# Editing an antibody Fv against the phosphocarrier protein HPr

The starting design is an antibody Fv that sits across the strands, loops and a helix of the phosphocarrier protein HPr from Bacillota.

Target sequence: MIEKTVKIENELGLHARPAALFVRECSKYKSEIYLKKNDFQINAKSIMGIMAMGISEGDEVEIIVDGPDEERAMSEIVKVLEEL

Starting design: VH: EVQLQESGPSLVKPSQTLSLTCSVTGDSVTSIARSWIRKFPGNKLEYMGYIDYKGGAKYHPSLKSRISITRDTSKNQHYLQLSSVTTEDTATYYCANGSLKYWGEGTLVTVSA VL: DIVLTQSPATLSVTPGDSVSLSCRASQSILKELHWYQQKSHESPRLLIKYASKLESGIPSRFSGSGSGTDFTLSINSVETEDFGMYFCQQAHVPLYTFGGGTKLEIK

Predicted complex (target, then binder):
Amino acid sequence: MIEKTVKIENELGLHARPAALFVRECSKYKSEIYLKKNDFQINAKSIMGIMAMGISEGDEVEIIVDGPDEERAMSEIVKVLEEL
Amino acid sequence: EVQLQESGPSLVKPSQTLSLTCSVTGDSVTSIARSWIRKFPGNKLEYMGYIDYKGGAKYHPSLKSRISITRDTSKNQHYLQLSSVTTEDTATYYCANGSLKYWGEGTLVTVSA
Amino acid sequence: DIVLTQSPATLSVTPGDSVSLSCRASQSILKELHWYQQKSHESPRLLIKYASKLESGIPSRFSGSGSGTDFTLSINSVETEDFGMYFCQQAHVPLYTFGGGTKLEIK
């Protein structure tokens, strides 16, 4: 299991198209992937959860990745968040 | 050790506002989301809503017109107000964190004429 | 709202019996389901998170399984302190919802 805190720099946060792209990327990996804001933790492979969390520009979120491909998953997920 | 304790009246008359306080010790009230849950007679649990670390509140749609969750950081407390109560609001009220790992002891509030 | 249906409503057993409690969701919630125990005059106690992850300090006789819409809490060899109410809670989207509960009582 690896954890990393990131600040959401994308102007739209994780809403609409950015959320869909992020969920699609997370879904490529075998690892369990969660986002945590406050003490709410949601499944990063669920578009419903991501939208319900309400992640906006400037929010700090913790990424939690646990599984056989966790290092590659974390690396690529952070890249996706930076490129949105 | 984090501790949560509810306080407030145990009896409220119909049409009045129910006001409860949650006192937080061992943690800052602003460090995480703070929530209210109630348990009705018959063991039904209802998640009423929460206040997030930035002070924004979210409420169950069925309560939205009657509920307010606020906080006072200087007292390390958060509050529930439920207006226009009826006997259907009789329940044990709990405060908890957002993830529902830490719960207060609960306080029974009876709404009766 | 995501509706959680628990069954049975009441389960009467003798200490030492092994039991399973059911929780069914109205739509897929992946593995985002928590189980709580509540004894008389106590607040709910988190037992299992994310369908199968045992909370720290909870006895290993408790276990959970399932995903999607069908979930099970199992208690291997029930002890006298295990009698009380058991609730499932969906953790898929805030504002959370709870099942109606299963009462575990002594036969």
């Amino acid at each position: 299991m690896i954890e990393k805190t990131v600040k959401i720099e994308n102007e739209l946060g994780l809403h609409a198209r950015p959320a869909a792209l992020f969920v699609r990327e997370c879904s490529k990996y075998k690892s369990e992937i969660y986002l945590k804001k406050n003490d709410f933790q949601i499944n990063a492979k669920s578009i419903m959860g991501i939208m319900a969390m309400g992640i906006s520009e400037g929010d700090e979120v913790e990424i939690i990745v646990d599984g056989p491909d966790e290092e590659r998953a974390m690396s690529e997920i952070v890249k996706v968040l930076e490129e949105l | 050790e984090v501790q949560l304790q509810e306080s407030g009246p145990s009896l409220v008359k119909p049409s009045q506002t129910l006001s409860l306080t949650c006192s937080v010790t061992g943690d800052s009230v602003t460090s995480i989301a703070r929530s209210w849950i109630r348990k009705f007679p018959g063991n039904k649990l209802e998640y009423m809503g929460y206040i997030d670390y930035k002070g924004g509140a979210k409420y169950h749609p069925s309560l939205k017109s009657r509920i307010s969750i606020t906080r006072d950081t200087s007292k390390n407390q958060h509050y529930l107000q439920l207006s226009s109560v009826t006997t259907e609001d009789t329940a044990t009220y709990y405060c908890a964190n957002g993830s529902l790992k830490y719960w207060g002891e609960g306080t029974l509030v009876t709404v009766s004429a | 709202d995501i509706v959680l249906t628990q069954s049975p409503a009441t389960l009467s057993v003798t200490p030492g019996d092994s039991v399973s409690l059911s929780c069914r969701a109205s739509q897929s919630i992946l593995k985002e389901l928590h189980w709580y125990q509540q004894k008389s005059h106590e607040s709910p106690r988190l037992l299992i998170k994310y369908a199968s992850k045992l909370e720290s300090g909870i006895p290993s006789r408790f276990s959970g399984s399932g995903s999607g819409t069908d979930f099970t809490l199992s208690i291997n060899s029930v002890e006298t302190e295990d009698f009380g109410m058991y609730f499932c809670q969906q953790a898929h989207v805030p504002l959370y919802t709870f099942g109606g509960g299963t009462k575990l009582e002594i036969k």

Binder residues carry the prefix H: (heavy chain) or L: (light chain), and target residues carry none. Numbering is sequential along each chain, without an antibody scheme. All structures, and all judgments of whether an edit strengthens, weakens or preserves binding, are computed rather than measured.

The heavy chain gathers around target N38, D39 and F40. In CDR-H3, H:N97, H:G98 and H:S99 hydrogen bond to D39, while H:I32 rests against it. H:A33 touches N38 and F40, H:Y53 meets N38, and H:Y50 lies against F40.

In the light chain, L:Y96 also touches F40, L:Y50 covers Y34 and Q41, and L:L30 and L:E32 meet N43. L:H92 and L:V93 reach toward S46 and the helix bearing M48 and A52. Salt bridges join H:K54 to target D59 and L:K53 to target E32.

Each candidate is built from, and compared with, the best design so far, called the template.

## The surfaces around target F40 and M48

The verdict on the H:Y50W/L:V93E candidate is that it is predicted to bind far worse. The template sets H:Y50 against F40 and L:V93 against M48 and A52, but the candidate has no reliable pose. Tryptophan may crowd the first site and glutamate may bury a charge at the second, although their effects cannot be separated.

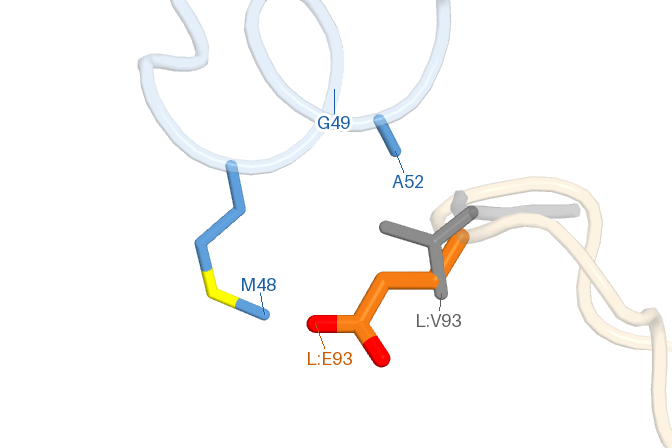
L:V93E is overlaid on the template's pose near target M48, G49 and A52, with the old side chain gray, the new one orange and target residues blue. Each close-up shows one of several predicted models, with close polar atoms joined by dashes; only those that persist from model to model count as bonds in the text.

Next comes H:Y50R. Predicted affinity for the target falls sharply. Tyrosine offers F40 an aromatic neighbor, and a flexible, charged arginine is plausibly a poor substitute. Where the arginine would lie remains uncertain.

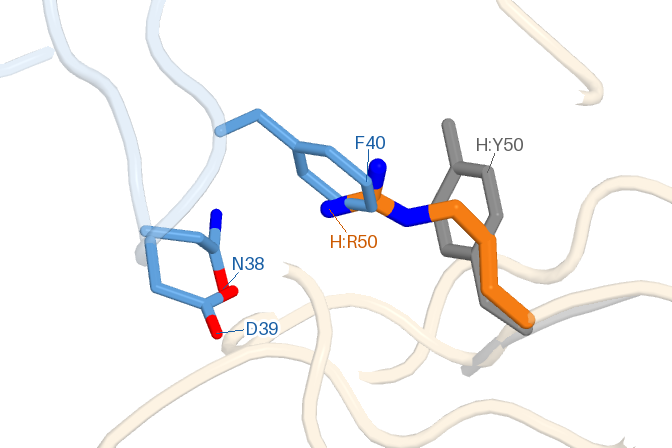
H:Y50R is overlaid on the template's pose near target N38, D39 and F40.

H:G98M is, by prediction, probably a far worse binder. The glycine backbone hydrogen bonds to D39, and so close an approach may leave no room for a side chain. No dependable model of the methionine complex emerges, and the starting design remains the template.

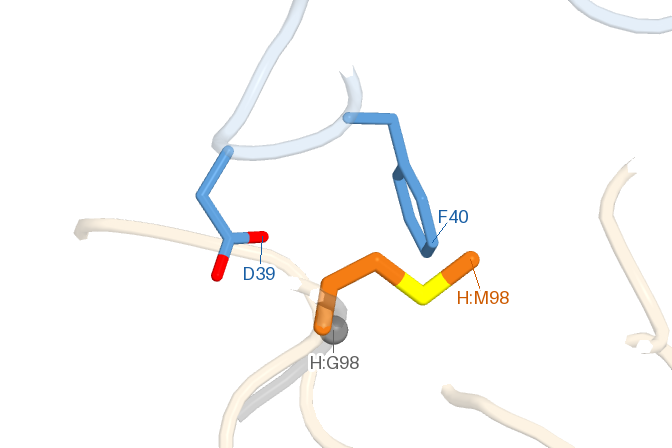
H:G98M is superimposed on the template's pose beside target D39 and F40.

## CDR-L3 and target S46

It is L:H92D whose consequences come next: predicted binding improves. Histidine hydrogen bonds to S46 and leans on M48, whereas aspartate keeps only the hydrogen bond. Elsewhere, L:L30 gains contact with K45, and L:E32 now touches and hydrogen bonds to Y34. A compact carboxylate is a good acceptor for a serine hydroxyl and may let the light chain settle closer. This candidate becomes the template.

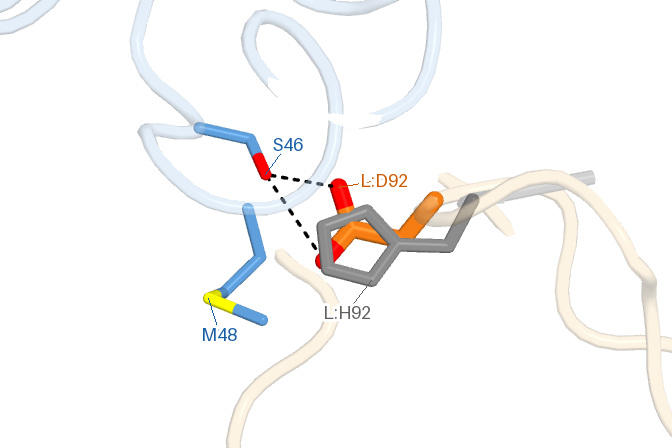
L:H92D is shown with target S46 and M48.

With L:D92F in place, the binder is predicted to underperform the template. Phenylalanine touches S46 and M48, but its ring cannot supply the hydrogen bond. H:A33 gains a backbone hydrogen bond with N38, while H:G98 loses its bond to D39, H:S99 its packing against D39, and L:L30 its contact with K45. A polar partner for S46 appears to matter more than covering M48, and aspartate stays.

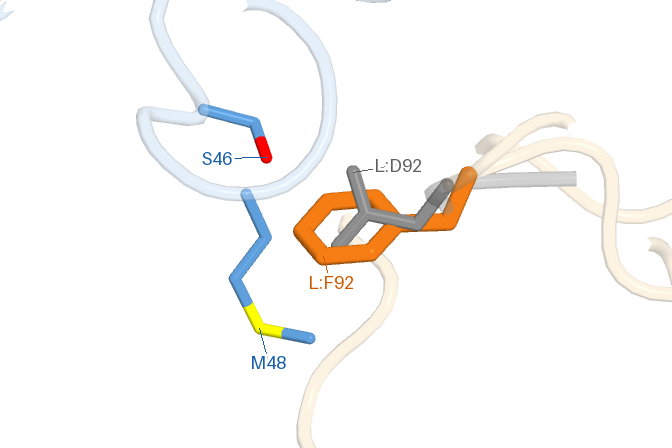
L:D92F is shown with target S46 and M48.

## The heavy chain around target D39

For the H:A33Y/H:N97R candidate, the prediction is much weaker binding. The small H:A33 fits against N38 and F40, and H:N97 hydrogen bonds to D39. Both replacements are far larger, so crowding is a reasonable guess, but no trustworthy pose confirms it.

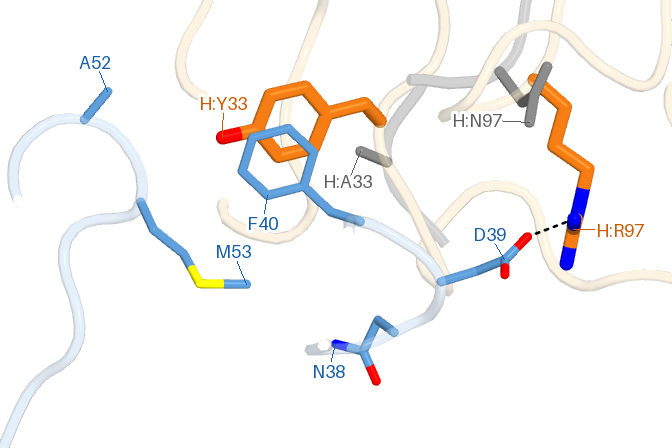
H:A33Y/H:N97R is shown with target N38, D39, F40, A52 and M53.

Consider H:G98T/H:S99A. Computed affinity worsens greatly. In the template, both backbones hydrogen bond to D39, as does the serine hydroxyl. Alanine removes that hydroxyl, and threonine adds a branched side chain. Either could disturb the cradle around D39, though the new contacts are unresolved.

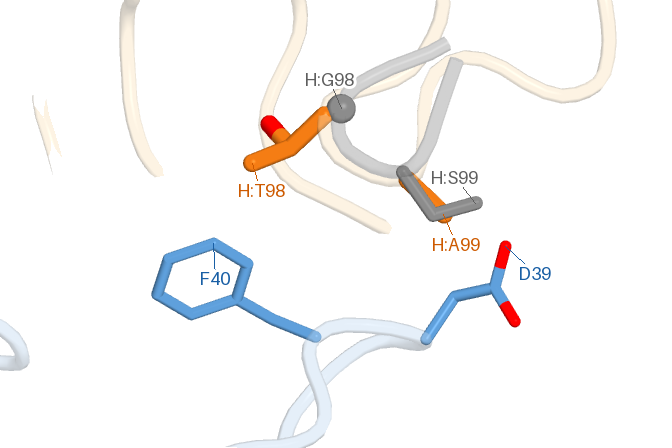
H:G98T/H:S99A is shown with target D39 and F40.

H:N97R alone is expected to make a far worse binder. Arginine might seem a natural partner for D39, yet replacing the hydrogen-bonding asparagine leaves no convincing pose. Length and geometry probably count for more here than opposite charge. This edit could explain the earlier paired result by itself, leaving the effect of H:A33Y unknown.

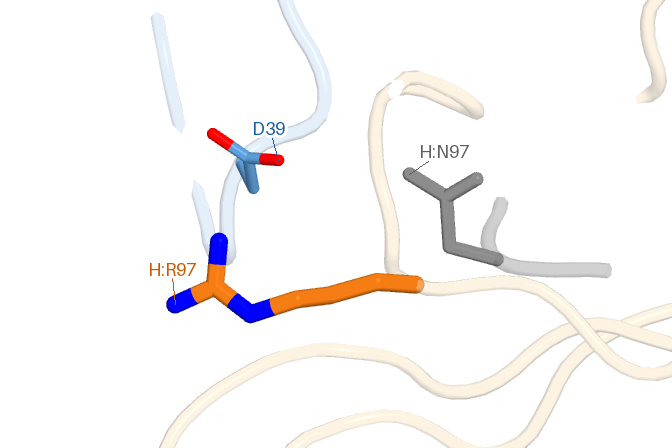
H:N97R is shown with target D39.

The consequence of H:S99P is that modelled binding worsens severely. Serine engages D39 through both backbone and side chain, whereas proline has neither an amide hydrogen nor a hydroxyl to donate. That loss, perhaps with strain in the loop, is a likely cause, although the candidate cannot be placed reliably. The template keeps its original CDR-H3.

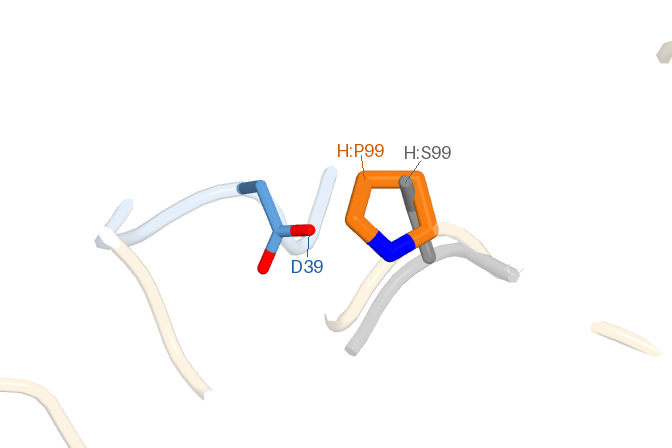
H:S99P is overlaid on the template's pose beside target D39.

## The tyrosines beside target F40

With L:Y96L in place, the binder falls short of the template in predicted affinity. Tyrosine lies against F40, while the leucine complex has no settled geometry. Leucine is still hydrophobic, so the decline suggests that a broad, flat ring matters here.

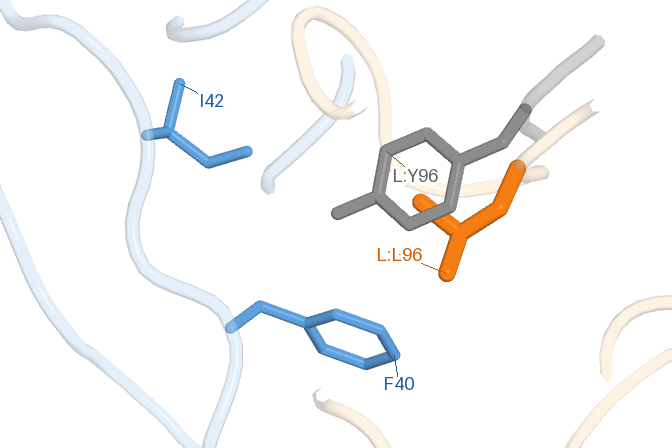
L:Y96L is shown with target F40 and I42.

The verdict on H:Y50R/H:D52E is much poorer predicted binding. The edits remove an aromatic neighbor of F40 and lengthen an acidic side chain that only grazes N38. No credible pose results. H:Y50R is already damaging alone, so the comparison shows only that glutamate does not rescue it.

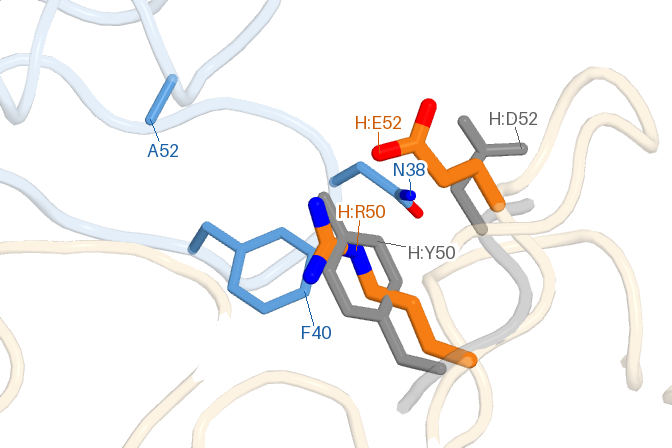
H:Y50R/H:D52E is shown with target N38, F40 and A52.

## CDR-L1 and target N43

Next is L:L30T. Predicted affinity drops steeply. Leucine spreads across N43, K45 and S46 in the template. The shorter, more polar threonine probably cannot span that surface, though its own contacts cannot be assigned.

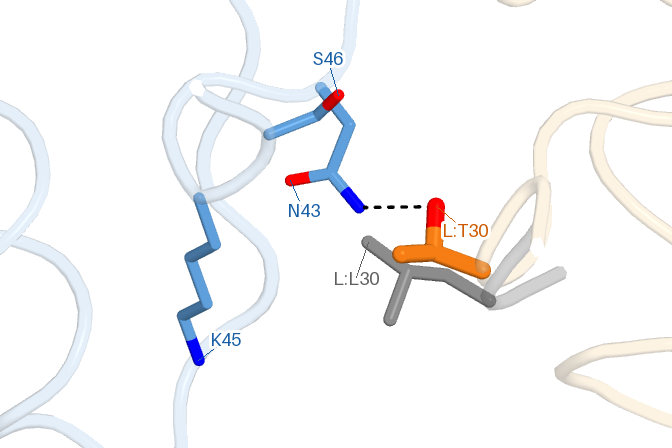
L:L30T is shown with target N43, K45 and S46.

L:E32Y is, as modelled, probably a much worse binder. The glutamate touches and hydrogen bonds to both Y34 and N43. A bulky ring with a single hydroxyl is unlikely to reproduce that bridge, and no firm pose is found. The template still carries only L:H92D.

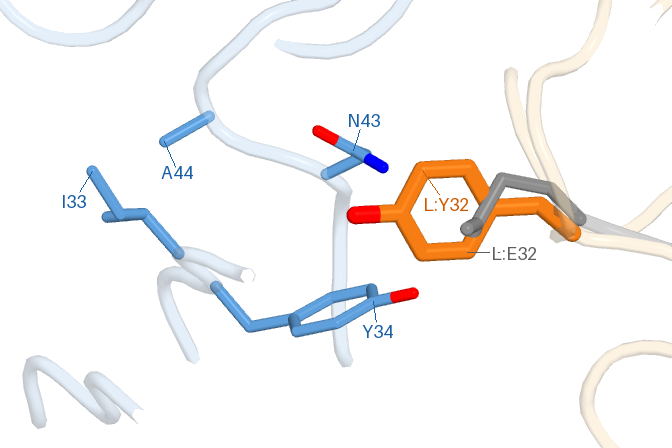
L:E32Y is overlaid on the template's pose near target I33, Y34, N43 and A44.

## Along target N38 to I42

It is H:Y53D that is examined here: predicted binding improves greatly. Tyrosine touches N38 and hydrogen bonds to it through the backbone. Aspartate preserves both interactions and adds a side-chain hydrogen bond to N38. The gain plausibly comes from giving the asparagine amide a short, well-placed acceptor. This candidate becomes the template.

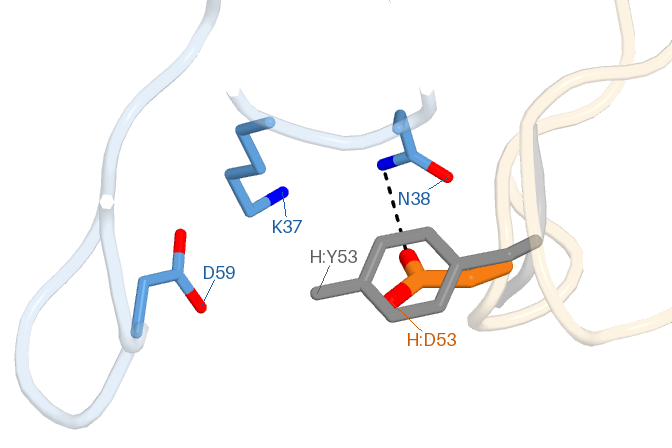
H:Y53D is shown with target K37, N38 and D59.

With L:Y96W in place, the binder roughly matches the template in predicted affinity. Tryptophan retains the F40 contact and extends to I42, without evident benefit. Taken with the leucine result, this suggests that the site prefers an aromatic ring but tolerates a larger one. Tyrosine is retained.

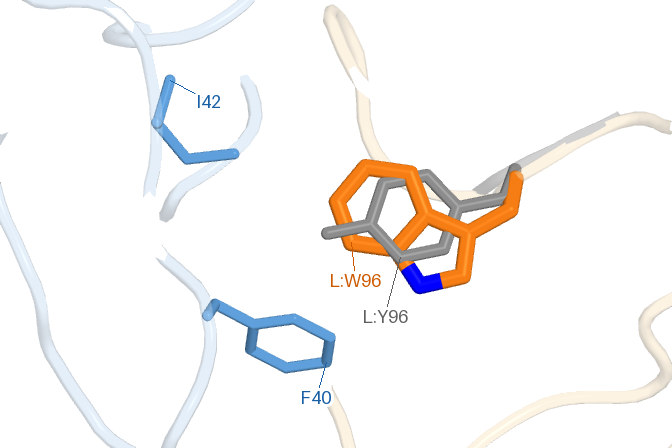
L:Y96W is shown with target F40 and I42.

For the H:I32L candidate, the prediction is about the same binding. Isoleucine touches N38 and D39 in the current template, while leucine reaches only D39. Neighboring H:A33 also loses its packing and backbone hydrogen bond with N38. The contacts do not explain why these losses cost so little. Isoleucine stays.

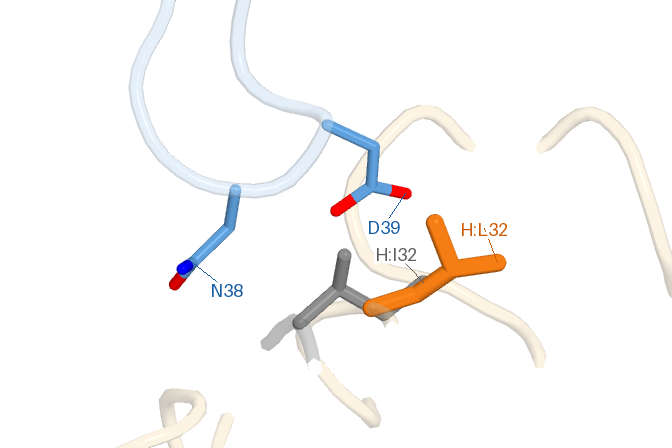
H:I32L is shown with target N38 and D39.

Now take H:G98E. Computed affinity worsens sharply. Glycine only brushes N38, D39 and F40 in this template, yet glutamate leaves the complex without a reliable pose. Repulsion from D39 may contribute, but uncharged methionine also fares badly, as does the pair containing threonine. Limited space or a need for glycine's backbone freedom would fit all three.

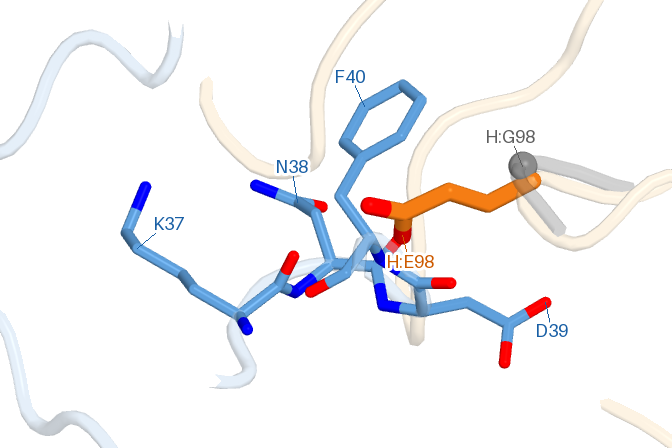
H:G98E is overlaid on the template's pose near target K37, N38, D39 and F40.

## CDR-L2 and the base of CDR-H3

H:K101E/L:Y50K is, by prediction, probably a better binder. Neither H:K101 nor H:E101 makes a lasting target contact. L:K50 keeps the tyrosine's contact with Y34 but gives up its hydrogen bond to Q41, while L:Y96 gains contact with I42. The redistributed charge may suit the target, but the contacts give no clear explanation and neither edit can be credited alone. Both are carried forward.

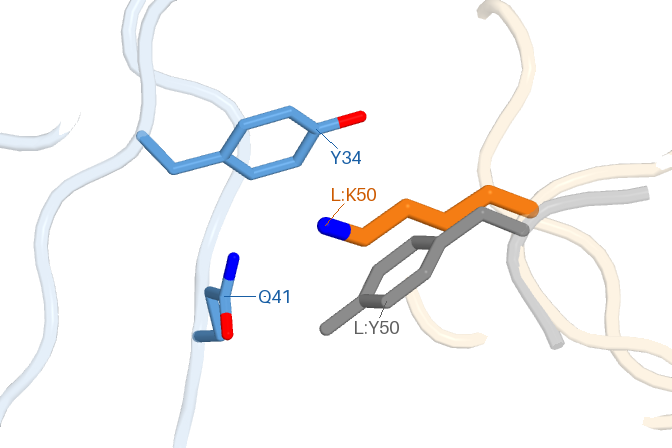
L:Y50K is shown with target Y34 and Q41.

## The whole interface

The best design overall is H:Y53D/H:K101E/L:Y50K/L:H92D. It is predicted to bind far better than the starting design, and its interface is modelled with confidence.

Final design: VH: EVQLQESGPSLVKPSQTLSLTCSVTGDSVTSIARSWIRKFPGNKLEYMGYIDDKGGAKYHPSLKSRISITRDTSKNQHYLQLSSVTTEDTATYYCANGSLEYWGEGTLVTVSA VL: DIVLTQSPATLSVTPGDSVSLSCRASQSILKELHWYQQKSHESPRLLIKKASKLESGIPSRFSGSGSGTDFTLSINSVETEDFGMYFCQQADVPLYTFGGGTKLEIK

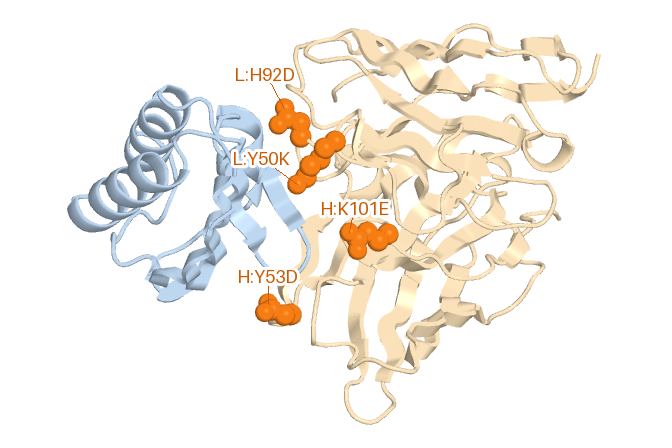
The whole final complex is shown with the target pale blue, the binder pale orange and the side chains that differ from the start as orange spheres.

The predictions favor a compact cradle for target D39, formed by H:N97, H:G98 and H:S99, together with aromatic neighbors for F40: H:Y50 and either L:Y96 or L:W96. In CDR-L1, they favor the hydrophobic reach of L:L30 and the carboxylate of L:E32 bridging Y34 and N43.

Around this core, they favor short hydrogen-bond acceptors, with H:D53 facing N38 and L:D92 facing S46. H:E101 and L:K50 are supported only as a pair. The salt bridges from H:K54 to target D59 and from L:K53 to target E32 persist, but their importance is untested.

The predictions argue against long side chains or proline in the D39 cradle, even an arginine of complementary charge. They also disfavor removing the rings beside F40, shortening L:L30 to threonine, and replacing the carboxylates of L:E32 or L:D92 with bulky aromatic groups.